# Editing an antibody Fv against a DUF5026 domain-containing protein

The target is a DUF5026 domain-containing protein from an uncultured Selenomonas species.

Target sequence: MALVITKESPLFDLEKIGVGDFVRARHRTWKEHINGIVVYVCAEKAQIVYLPKIHRATRYFTIRAQEIQNGEWAIVHSRDLASVEKVEMTNGYD

Starting antibody Fv, heavy and light chains, each numbered sequentially from its own first residue: VH: QVQLVQSGAEVKKPGESLKISCKGSGYTFTDAAIGWVRQKPGKGLEWVGIIEPASSDTRYSPSFQGLVTFSADKSSSTAYLQWSSLQASDTAIYYCARNDPDLLFGVLDVWGQGTTVTVSS VL: QSVLTQPPSASGTPGQRVTISCSGGSSNIGILPVNWYQQLPATAPKLLIYNNDERPSGVSDRFSGSKSGTSASLAISGLQSVDEADYFCAALDLSLNALLFGGGTKLTVL

The two are predicted to dock like this:
């Protein structure tokens, strides 16, 4: 029995997500959504910066494409705040 | 120990091609972006761009778009910076630097020793 | 904003506290963290401060960073002759989709 499972690695579509885009996201381990701006994105990950409510240093988090495929994130994404795209969490994490 | 080791100094003439290397060790090479930074004699630091070795995804500073090419060889843990036709204004030290894979993009936590490129007629 | 602005030079005497400023804009320092690099003479740059005020392992707590609005500051307390170097601030810029460096500050220890 093989102990190694080869899976196709999911990738961000860089035509649909880019630097400056708005993101509202919640990881399954978080109690609340966080609103932020995409500041880096490549095929494997996107990094979002946000200001915490206590107004200290800018903070960030990373959303990996594999984590989206795993259903770990609820995401609302918008380039212009006029139209939105949504990713819903899936079974196994709720 | 995370380390980036760059190829040796180069003396070239205008119009010649050049490819310089940056070999990473002490970490999983494909986990981190490699950035390139130029420093002209007596001047400050300029971001040239980056490569993600895992995907070969590249991003060039607007000032360098079309002037240089990045590549990476995963099997040798080596990133490359390449010119098809050098100009005298390309005379500078070129650093490679690792973007810390656990931090926000733009944090260059480990730097190579630099490769001095001199282009003169 | 296409470049971060630093004073070209700064100076102090051993034991003093020196600050180096870095001024940017709303598309970079105003919403993104600042990093600082030290470049000793004839050497590669070294990461000194990241995420505005955090120090990598091995960096003395004499170095500290802060940010307010579109400006950042590097402070060096207990100044030593080995601190004589060039200091660069850096931040991502969302408008340019690029990493920006400041012009650098040459610190002289008198």
């Amino acid at each position: 029995m093989a102990l190694v499972i080869t899976k196709e690695s999911p990738l961000f579509d860089l035509e649909k997500i880019g630097v400056g885009d708005f993101v509202r996201a919640r990881h399954r381990t978080w109690k609340e959504h966080i609103n932020g701006i995409v500041v880096y994105v490549c095929a494997e990950k996107a990094q979002i910066v946000y200001l915490p409510k206590i107004h200290r240093a800018t903070r960030y988090f990373t959303i990996r494409a594999q984590e989206i495929q795993n259903g770990e994130w609820a995401i609302v994404h918008s380039r212009d705040l006029a139209s939105v795209e949504k990713v819903e969490m899936t079974n196994g994490y709720d | 120990q995370v380390q980036l080791v760059q190829s040796g100094a180069e003396v070239k003439k205008p119009g010649e091609s050049l490819k310089i290397s940056c070999k990473g060790s002490g970490y999983t090479f494909t986990d981190a972006a490699i950035g390139w930074v130029r420093q002209k004699p007596g001047k400050g630091l300029e971001w040239v761009g980056i490569i993600e070795p895992a995907s070969s995804d590249t991003r060039y500073s607007p000032s360098f778009q079309g002037l240089v090419t990045f590549s990476a060889d995963k099997s040798s843990s080596t990133a490359y910076l390449q010119w098809s036709s050098l100009q005298a204004s390309d005379t500078a030290i070129y650093y490679c630097a690792r973007n810390d894979p656990d931090l926000l993009f733009g944090v260059l936590d480990v730097w190579g020793q630099g490769t001095t490129v001199t282009v003169s007629s | 904003q296409s470049v971060l602005t630093q004073p070209p030079s700064a100076s102090g005497t051993p034991g003093q506290r020196v600050t180096i400023s870095c001024s940017g804009g709303s598309s970079n320092i105003g919403i993104l963290p600042v990093n600082w690099y030290q470049q000793l003479p004839a050497t590669a740059p070294k990461l000194l401060i990241y995420n505005n005020d955090e120090r990598p392992s091995g960096v003395s707590d004499r170095f500290s960073g802060s940010k307010s609005g579109t400006s950042a500051s590097l402070a060096i307390s207990g100044l030593q002759s080995v601190d004589e170097a060039d200091y660069f601030c850096a931040a991502l810029d969302l408008s340019l989709n690029a990493l920006l460096f400041g012009g650098g500050t040459k610190l002289t220890v008198l």

Both the structures and the effects on binding described here are computed at the modelled interface, not measured.

## Heavy CDR-H3 and light CDR-L1

Each variant is compared with the best design so far, called the reference; at this point that is the starting design. The first variant pairs heavy L103Q, in CDR-H3, with light P56A, in CDR-L2. What happens to predicted binding with these edits is that it stays about where it was. Heavy L103 holds the target's Q47 through a backbone hydrogen bond, and Q103 keeps it. That bond probably survives because the backbone makes it, not the side chain that changed. Light residue 56 has no steady target contact before or after. The reference is unchanged.

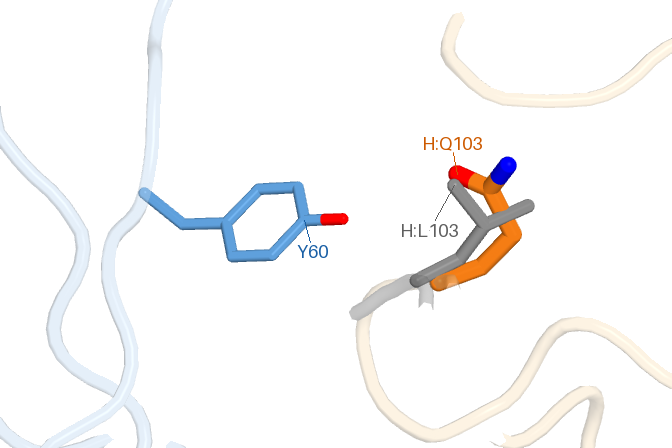
Heavy L103Q beside the target's Y60, with the old side chain in gray, the new one in orange and the target's residue in blue. Here and below, any dashes link polar atoms that lie close in one sampled model; the text goes by what most predictions agree on, which may be fewer bonds.

The next variant carries heavy F105M, in CDR-H3, and light L32I, in CDR-L1. In comparison to the reference, it shows a predicted gain in affinity for the target. Heavy M105 does what F105 did: it lies against the target's Y40 and makes a backbone hydrogen bond to Q47. Light I32 stays against V39 but gives up V49, and the unedited heavy L104 also leaves V49. Both new side chains remain nonpolar, which fits their surroundings, but the contacts do not explain the gain. Heavy M105 and light I32 are carried forward in the new reference.

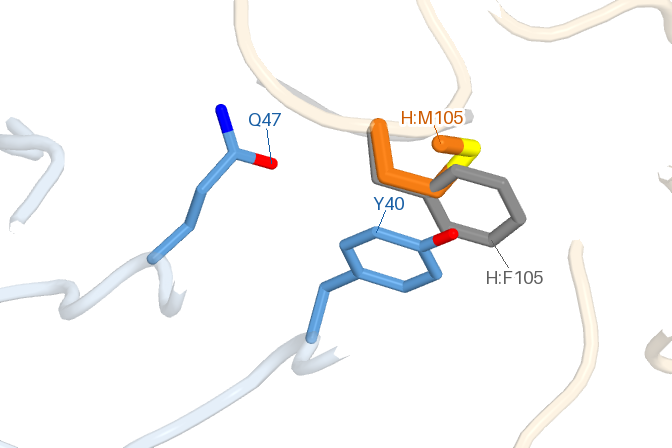
Heavy F105M with the target's Y40 and Q47.

Now take heavy P101E, in CDR-H3, with light I31L, in CDR-L1. Carrying both, the complex with the target is predicted to be about as stable as the reference. The backbone hydrogen bond from heavy position 101 moves from the target's R64 to its K45. Light I31 only grazes V49 and T58, whereas L31 rests firmly on V49 and adds a backbone hydrogen bond to T58. Elsewhere, heavy D102 forms a salt bridge with the target's R64, heavy R59 settles against Y40, and light P33 trades T58 for the target's R59. The contacts do not show why these additions bring no predicted benefit. The reference stays.

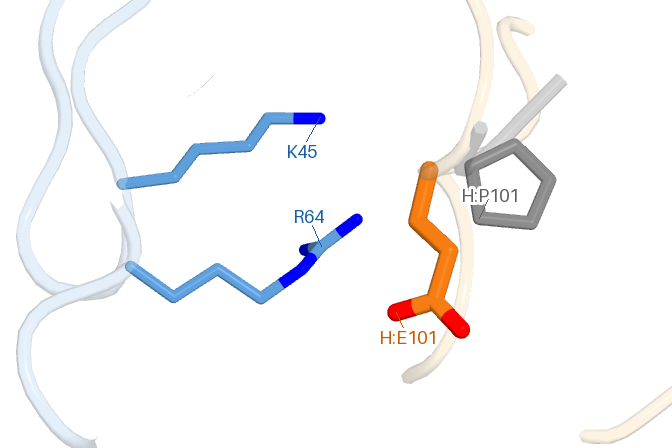
Heavy P101E with the target's K45 and R64.

## Heavy CDR-H2 and CDR-H3, with the light-chain loops

Heavy S55A, in CDR-H2, comes together with heavy L104F, in CDR-H3. Adding them to the binder should make binding weaker, according to the prediction. Heavy A55 keeps only the light contact with the target's A43 and E44 that S55 had. Heavy L104 sits against Q47 and Y60 and has a backbone hydrogen bond to Y60; F104 keeps all of this and spreads onto V39 and V49. Heavy R59 also gains Y40 and heavy D102 gains R64, while light P33 loses T58. One possible reading is that the larger aromatic ring crowds its neighbors, but the two edits are not separated. The reference stays.

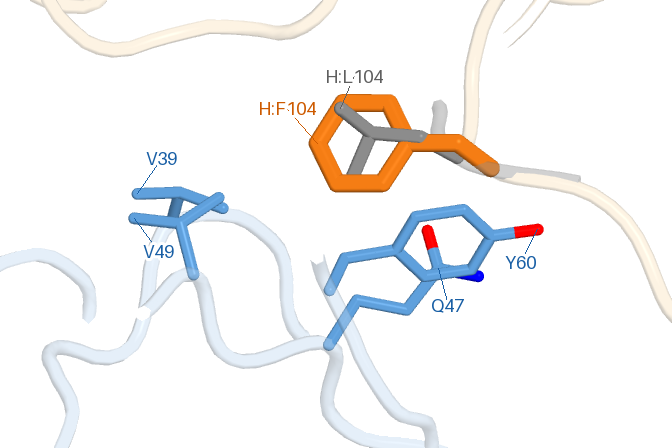
Heavy L104F with the target's V39, Q47, V49 and Y60.

Three light-chain edits follow: I31F in CDR-L1, N52F in CDR-L2 and L94S in CDR-L3. Together: a worse binder, by prediction. Light F31 gains ground, covering the target's I37, V39 and V49 and making a backbone hydrogen bond to T58. Light N52, however, uses its side chain to hydrogen-bond the backbone of T58, and F52 merely skims A57 and T58. Light L94 rests on V39, while S94 has only a faint contact with V19. The losses at 52 and 94 may outweigh the gain at 31, since phenylalanine has no polar group to replace asparagine's and serine offers little nonpolar surface. The reference stays.

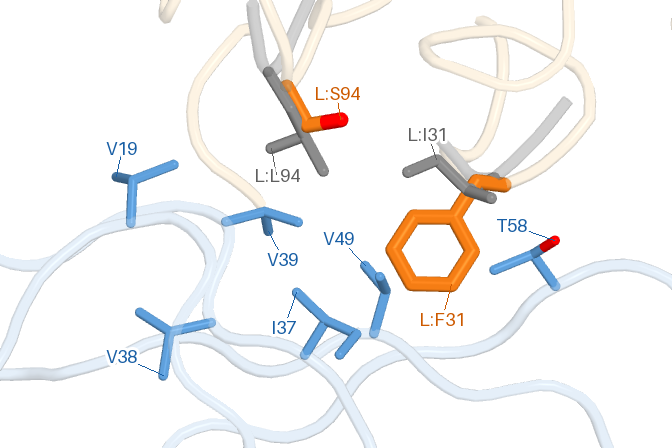
Light I31F and L94S with the target's V19, I37, V38, V39, V49 and T58.

The next pair is heavy D57T, in CDR-H2, and heavy M105P, in CDR-H3. Bearing these substitutions, the binder is predicted to bind the target far less strongly. In the reference, the side chain of heavy D57 hydrogen-bonds the backbone of the target's A43, despite sitting near the like-charged E44. Heavy M105 covers Y40 and bonds to Q47 through its backbone. The variant cannot be placed on the target with confidence, so its new contacts cannot be read. Threonine lacks aspartate's charge and proline is smaller than methionine; either change could contribute. The reference stays.

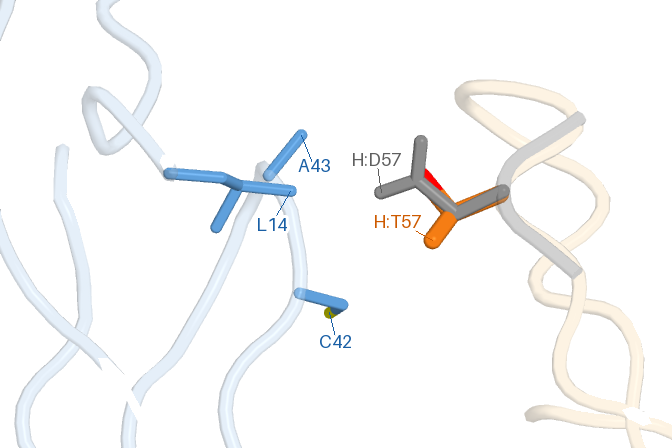
Heavy D57T with the target's L14, C42 and A43.

Heavy L103F, in CDR-H3, is now combined with light L94S, in CDR-L3. What happens to predicted binding with this pair is that it goes down. Heavy F103 keeps the backbone hydrogen bond to the target's Q47. Light S94 again gives up V39 for a faint contact with V19. The small, polar serine is a plausible cause, because V39 offers a nonpolar surface, but F103 could share the blame. The reference stays.

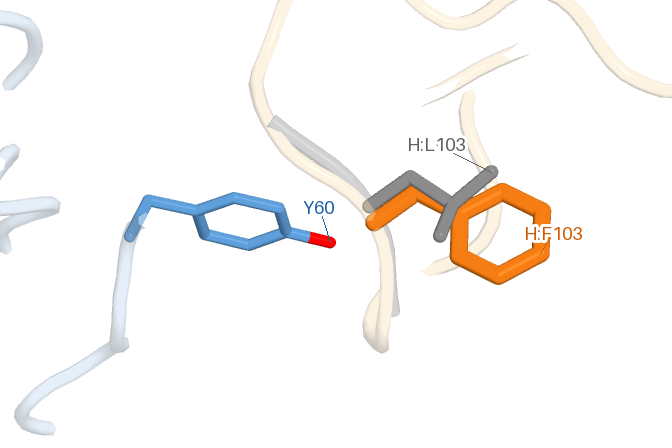
Heavy L103F with the target's Y60.

Three heavy-chain edits come next: A54S in CDR-H2, and P101D and M105P in CDR-H3. In comparison to the reference, the binder carrying them shows a large predicted loss of affinity for the target. Before the edits, A54 lightly meets the target's E44, P101 makes a backbone hydrogen bond to R64, and M105 holds Y40 and Q47. Afterwards, none of the three has a reliable modelled position. M105P has now appeared twice with a large predicted loss, so the loss of methionine's nonpolar bulk is a reasonable suspect, though it had company both times. The reference stays.

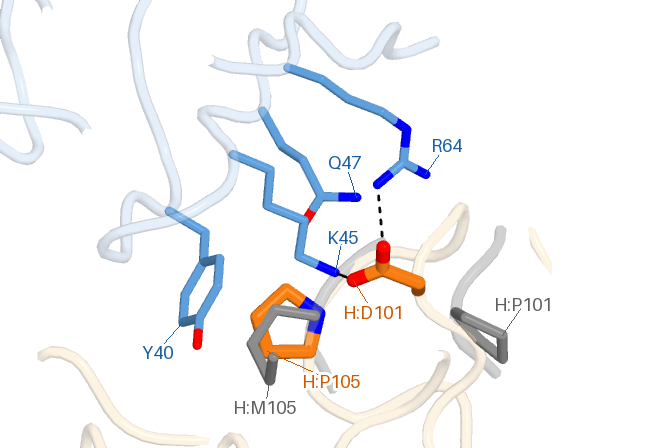
Heavy P101D and M105P with the target's Y40, K45, Q47 and R64.

Two CDR-H2 edits, heavy E52S and heavy S55T, make up the next variant. Carrying them, the complex with the target is predicted to be less stable than the reference. Heavy E52 hydrogen-bonds the target's Y40 and lies against C42, although its charge is close to that of E44. S52 has no steady contact at all, probably because serine is too short to replace glutamate. Heavy T55 keeps a light touch on E44 but not on A43. Elsewhere, heavy P101 gains a backbone hydrogen bond to K45, heavy D102 gains a salt bridge with R64, and light P33 shifts from T58 to the target's R59. The reference stays.

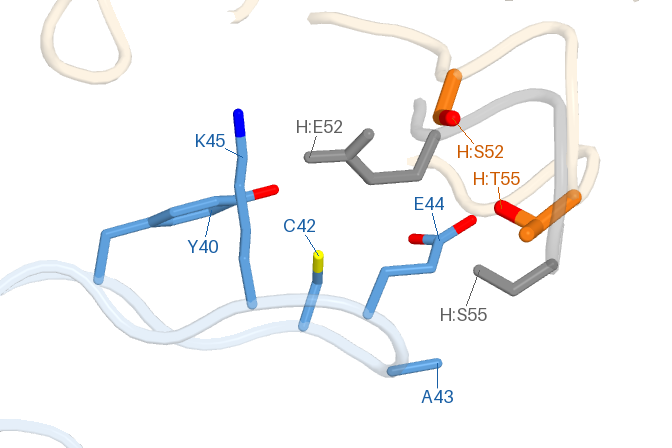
Heavy E52S and S55T with the target's Y40, C42, A43, E44 and K45.

## The light-chain loops over T58 and Y60

Light N51Y, in CDR-L2, is paired with light L92M, in CDR-L3. Adding both to the binder should make binding far weaker, by prediction. The local view suggests otherwise: light N51 lies against the target's Y60, and Y51 does the same while adding a hydrogen bond. Light M92 keeps L92's slight contact with V39. Farther away, though, heavy P101 loses its backbone bond to R64 and heavy L104 loses its own to Y60, while gaining V49. The bulkier tyrosine may push CDR-H3 out of place, but L92M cannot be excluded. The reference stays.

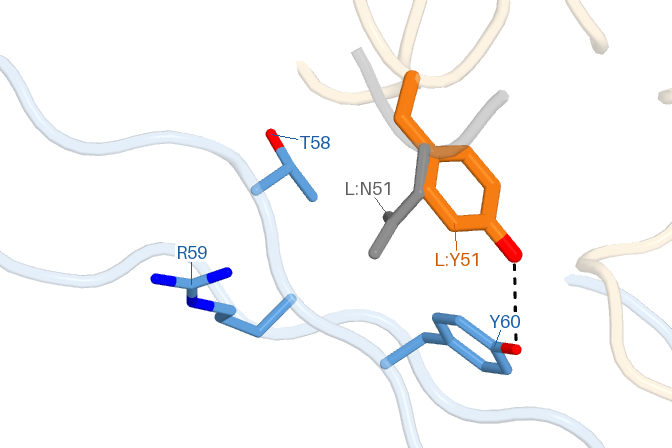
Light N51Y with the target's T58, R59 and Y60.

Heavy V107I, in CDR-H3, joins light N52Y, in CDR-L2. Together: a better binder, by prediction. Heavy V107 has no steady contact, and I107 adds only a slight one with the target's Y60. Light N52's bond to the backbone of T58 gives way to a tyrosine that covers A57 and T58 and also hydrogen-bonds T58. Tyrosine brings both an aromatic surface and a polar hydroxyl, which may be why it makes fuller contact than F52 did in its own variant. Light I31 also settles onto V49, and light N51 gains a hydrogen bond to Y60. Heavy I107 and light Y52 are carried forward, though their shares of the gain are unknown.

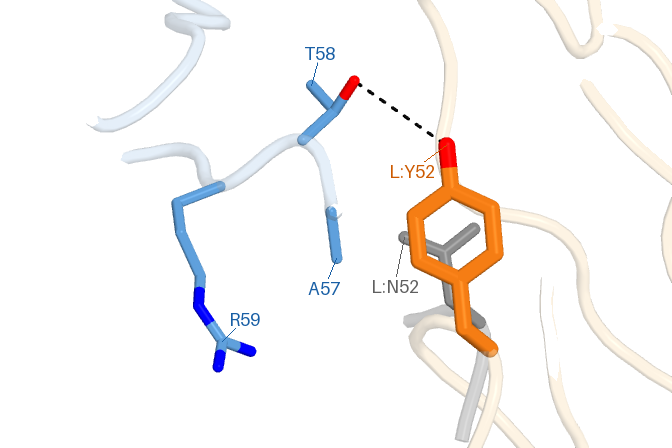
Light N52Y with the target's A57, T58 and R59.

Light I32F, in CDR-L1, is tried with light L92I, in CDR-L3. Bearing these substitutions, the binder is predicted to bind the target far less strongly. Light F32 holds V39 and reaches V49, which I32 did not. But light I92 loses the slight contact with V39, light I31 leaves V49, and light L94 leaves V39. The large ring may be displacing its neighbors, taking over nonpolar surface they already covered. The reference stays.

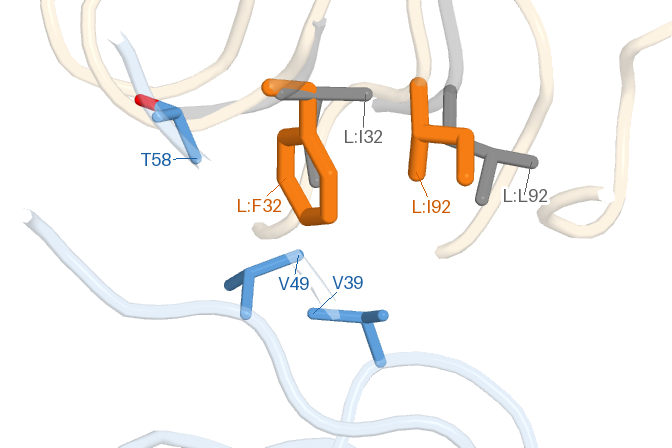
Light I32F and L92I with the target's V39, V49 and T58.

## Heavy CDR-H2 and its surroundings

Heavy A54Y, in CDR-H2, is combined with heavy L103K, in CDR-H3. What happens to predicted binding with this pair is that it stays about the same. Heavy A54 just meets the target's E44; Y54 lies against E44 and hydrogen-bonds S9. Heavy K103 keeps the backbone bond to Q47, as other side chains have at this position. The contacts do not explain why Y54's extra reach yields no predicted gain. The reference stays.

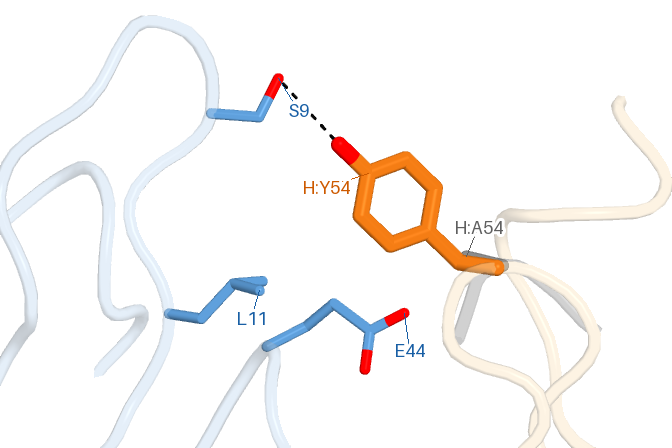
Heavy A54Y with the target's S9, L11 and E44.

The same two edits, heavy A54Y and L103K, return with heavy A33G, in CDR-H1. In comparison to the reference, the binder carrying all three shows a predicted gain in affinity for the target. Position 33 has no steady target contact as alanine or as glycine. Heavy Y54 still covers E44 but no longer bonds to S9, and K103 still holds Q47. Since the pair alone changed little, A33G appears to make the difference in this setting, though it was never tried by itself. Glycine's smaller size may ease the fit of nearby loops; the contacts do not settle it. Heavy G33, Y54 and K103 are all carried forward.

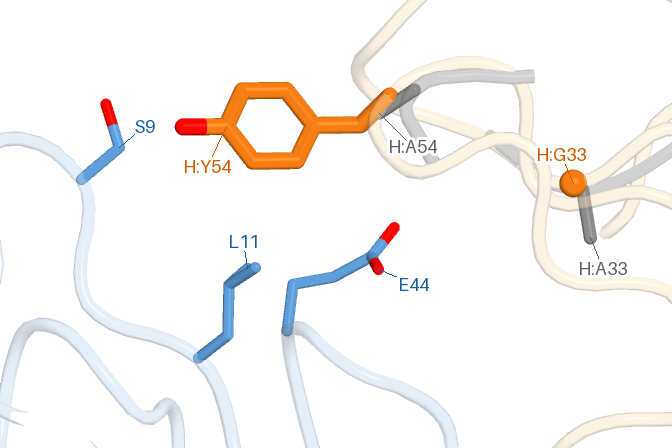
Heavy A54Y and A33G with the target's S9, L11 and E44.

Heavy E52D and D57E, both in CDR-H2, are joined by light P33L, in CDR-L1. Carrying them, the complex with the target is predicted to be far less stable than the reference. Before the edits, heavy E52 bonds to the target's Y40 and rests on C42, heavy D57 rests on C42 and bonds to the backbone of A43, and light P33 covers T58 and Y60. None of the replacements can be placed confidently. Both heavy edits preserve the negative charge but change the side chain's length, so length may matter here as well as charge. P33L remains a possible contributor. The reference stays.

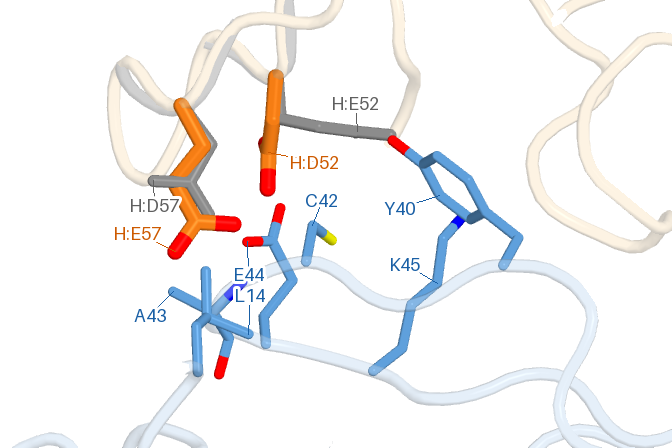
Heavy E52D and D57E, laid onto the earlier design's pose, with the target's L14, Y40, C42, A43, E44 and K45.

The overall best design therefore carries heavy A33G, A54Y, L103K, F105M and V107I with light L32I and N52Y. It is predicted to bind far better than the starting design, with moderate confidence in its modelled interface.

Final antibody Fv, heavy and light chains: VH: QVQLVQSGAEVKKPGESLKISCKGSGYTFTDAGIGWVRQKPGKGLEWVGIIEPYSSDTRYSPSFQGLVTFSADKSSSTAYLQWSSLQASDTAIYYCARNDPDKLMGILDVWGQGTTVTVSS VL: QSVLTQPPSASGTPGQRVTISCSGGSSNIGIIPVNWYQQLPATAPKLLIYNYDERPSGVSDRFSGSKSGTSASLAISGLQSVDEADYFCAALDLSLNALLFGGGTKLTVL

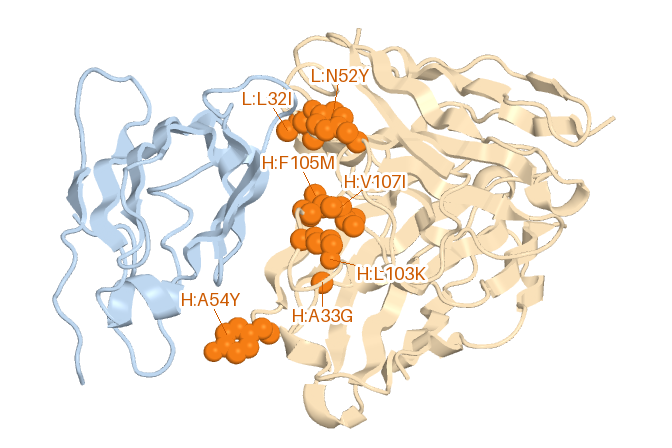
The whole final complex, with the target in pale blue, the binder in pale orange and the side chains that differ from the start shown as orange spheres.

## What this target wants from a binder

In heavy CDR-H2, the predictions favor glutamate at 52, reaching the target's Y40 and C42, and aspartate at 57, holding the backbone of A43. Every replacement tried at either position came with a predicted loss, though always beside other edits. Serine at 55 follows the same pattern. Tyrosine at 54 covers E44, but its predicted benefit appeared only alongside glycine at 33.

In heavy CDR-H3, position 103 tolerates glutamine or lysine, consistent with its backbone bond to Q47. Leucine at 104 is favored over phenylalanine, and methionine at 105 suits Y40. Proline at 105 is best avoided, with the caveat that it was never tested alone.

In the light chain, the target's V39 and V49 call for nonpolar side chains of moderate size: isoleucine at 31 and 32, and leucine at 92 and 94. Phenylalanine at 31 or 32 and serine at 94 all came with predicted losses. Near A57 and T58, tyrosine at 52 is favored, pairing an aromatic surface with a polar group. Asparagine at 51 and proline at 33 are the safer choices beside Y60, though their replacements also came in company. A wider lesson is that extra contacts alone did not reliably predict a better design.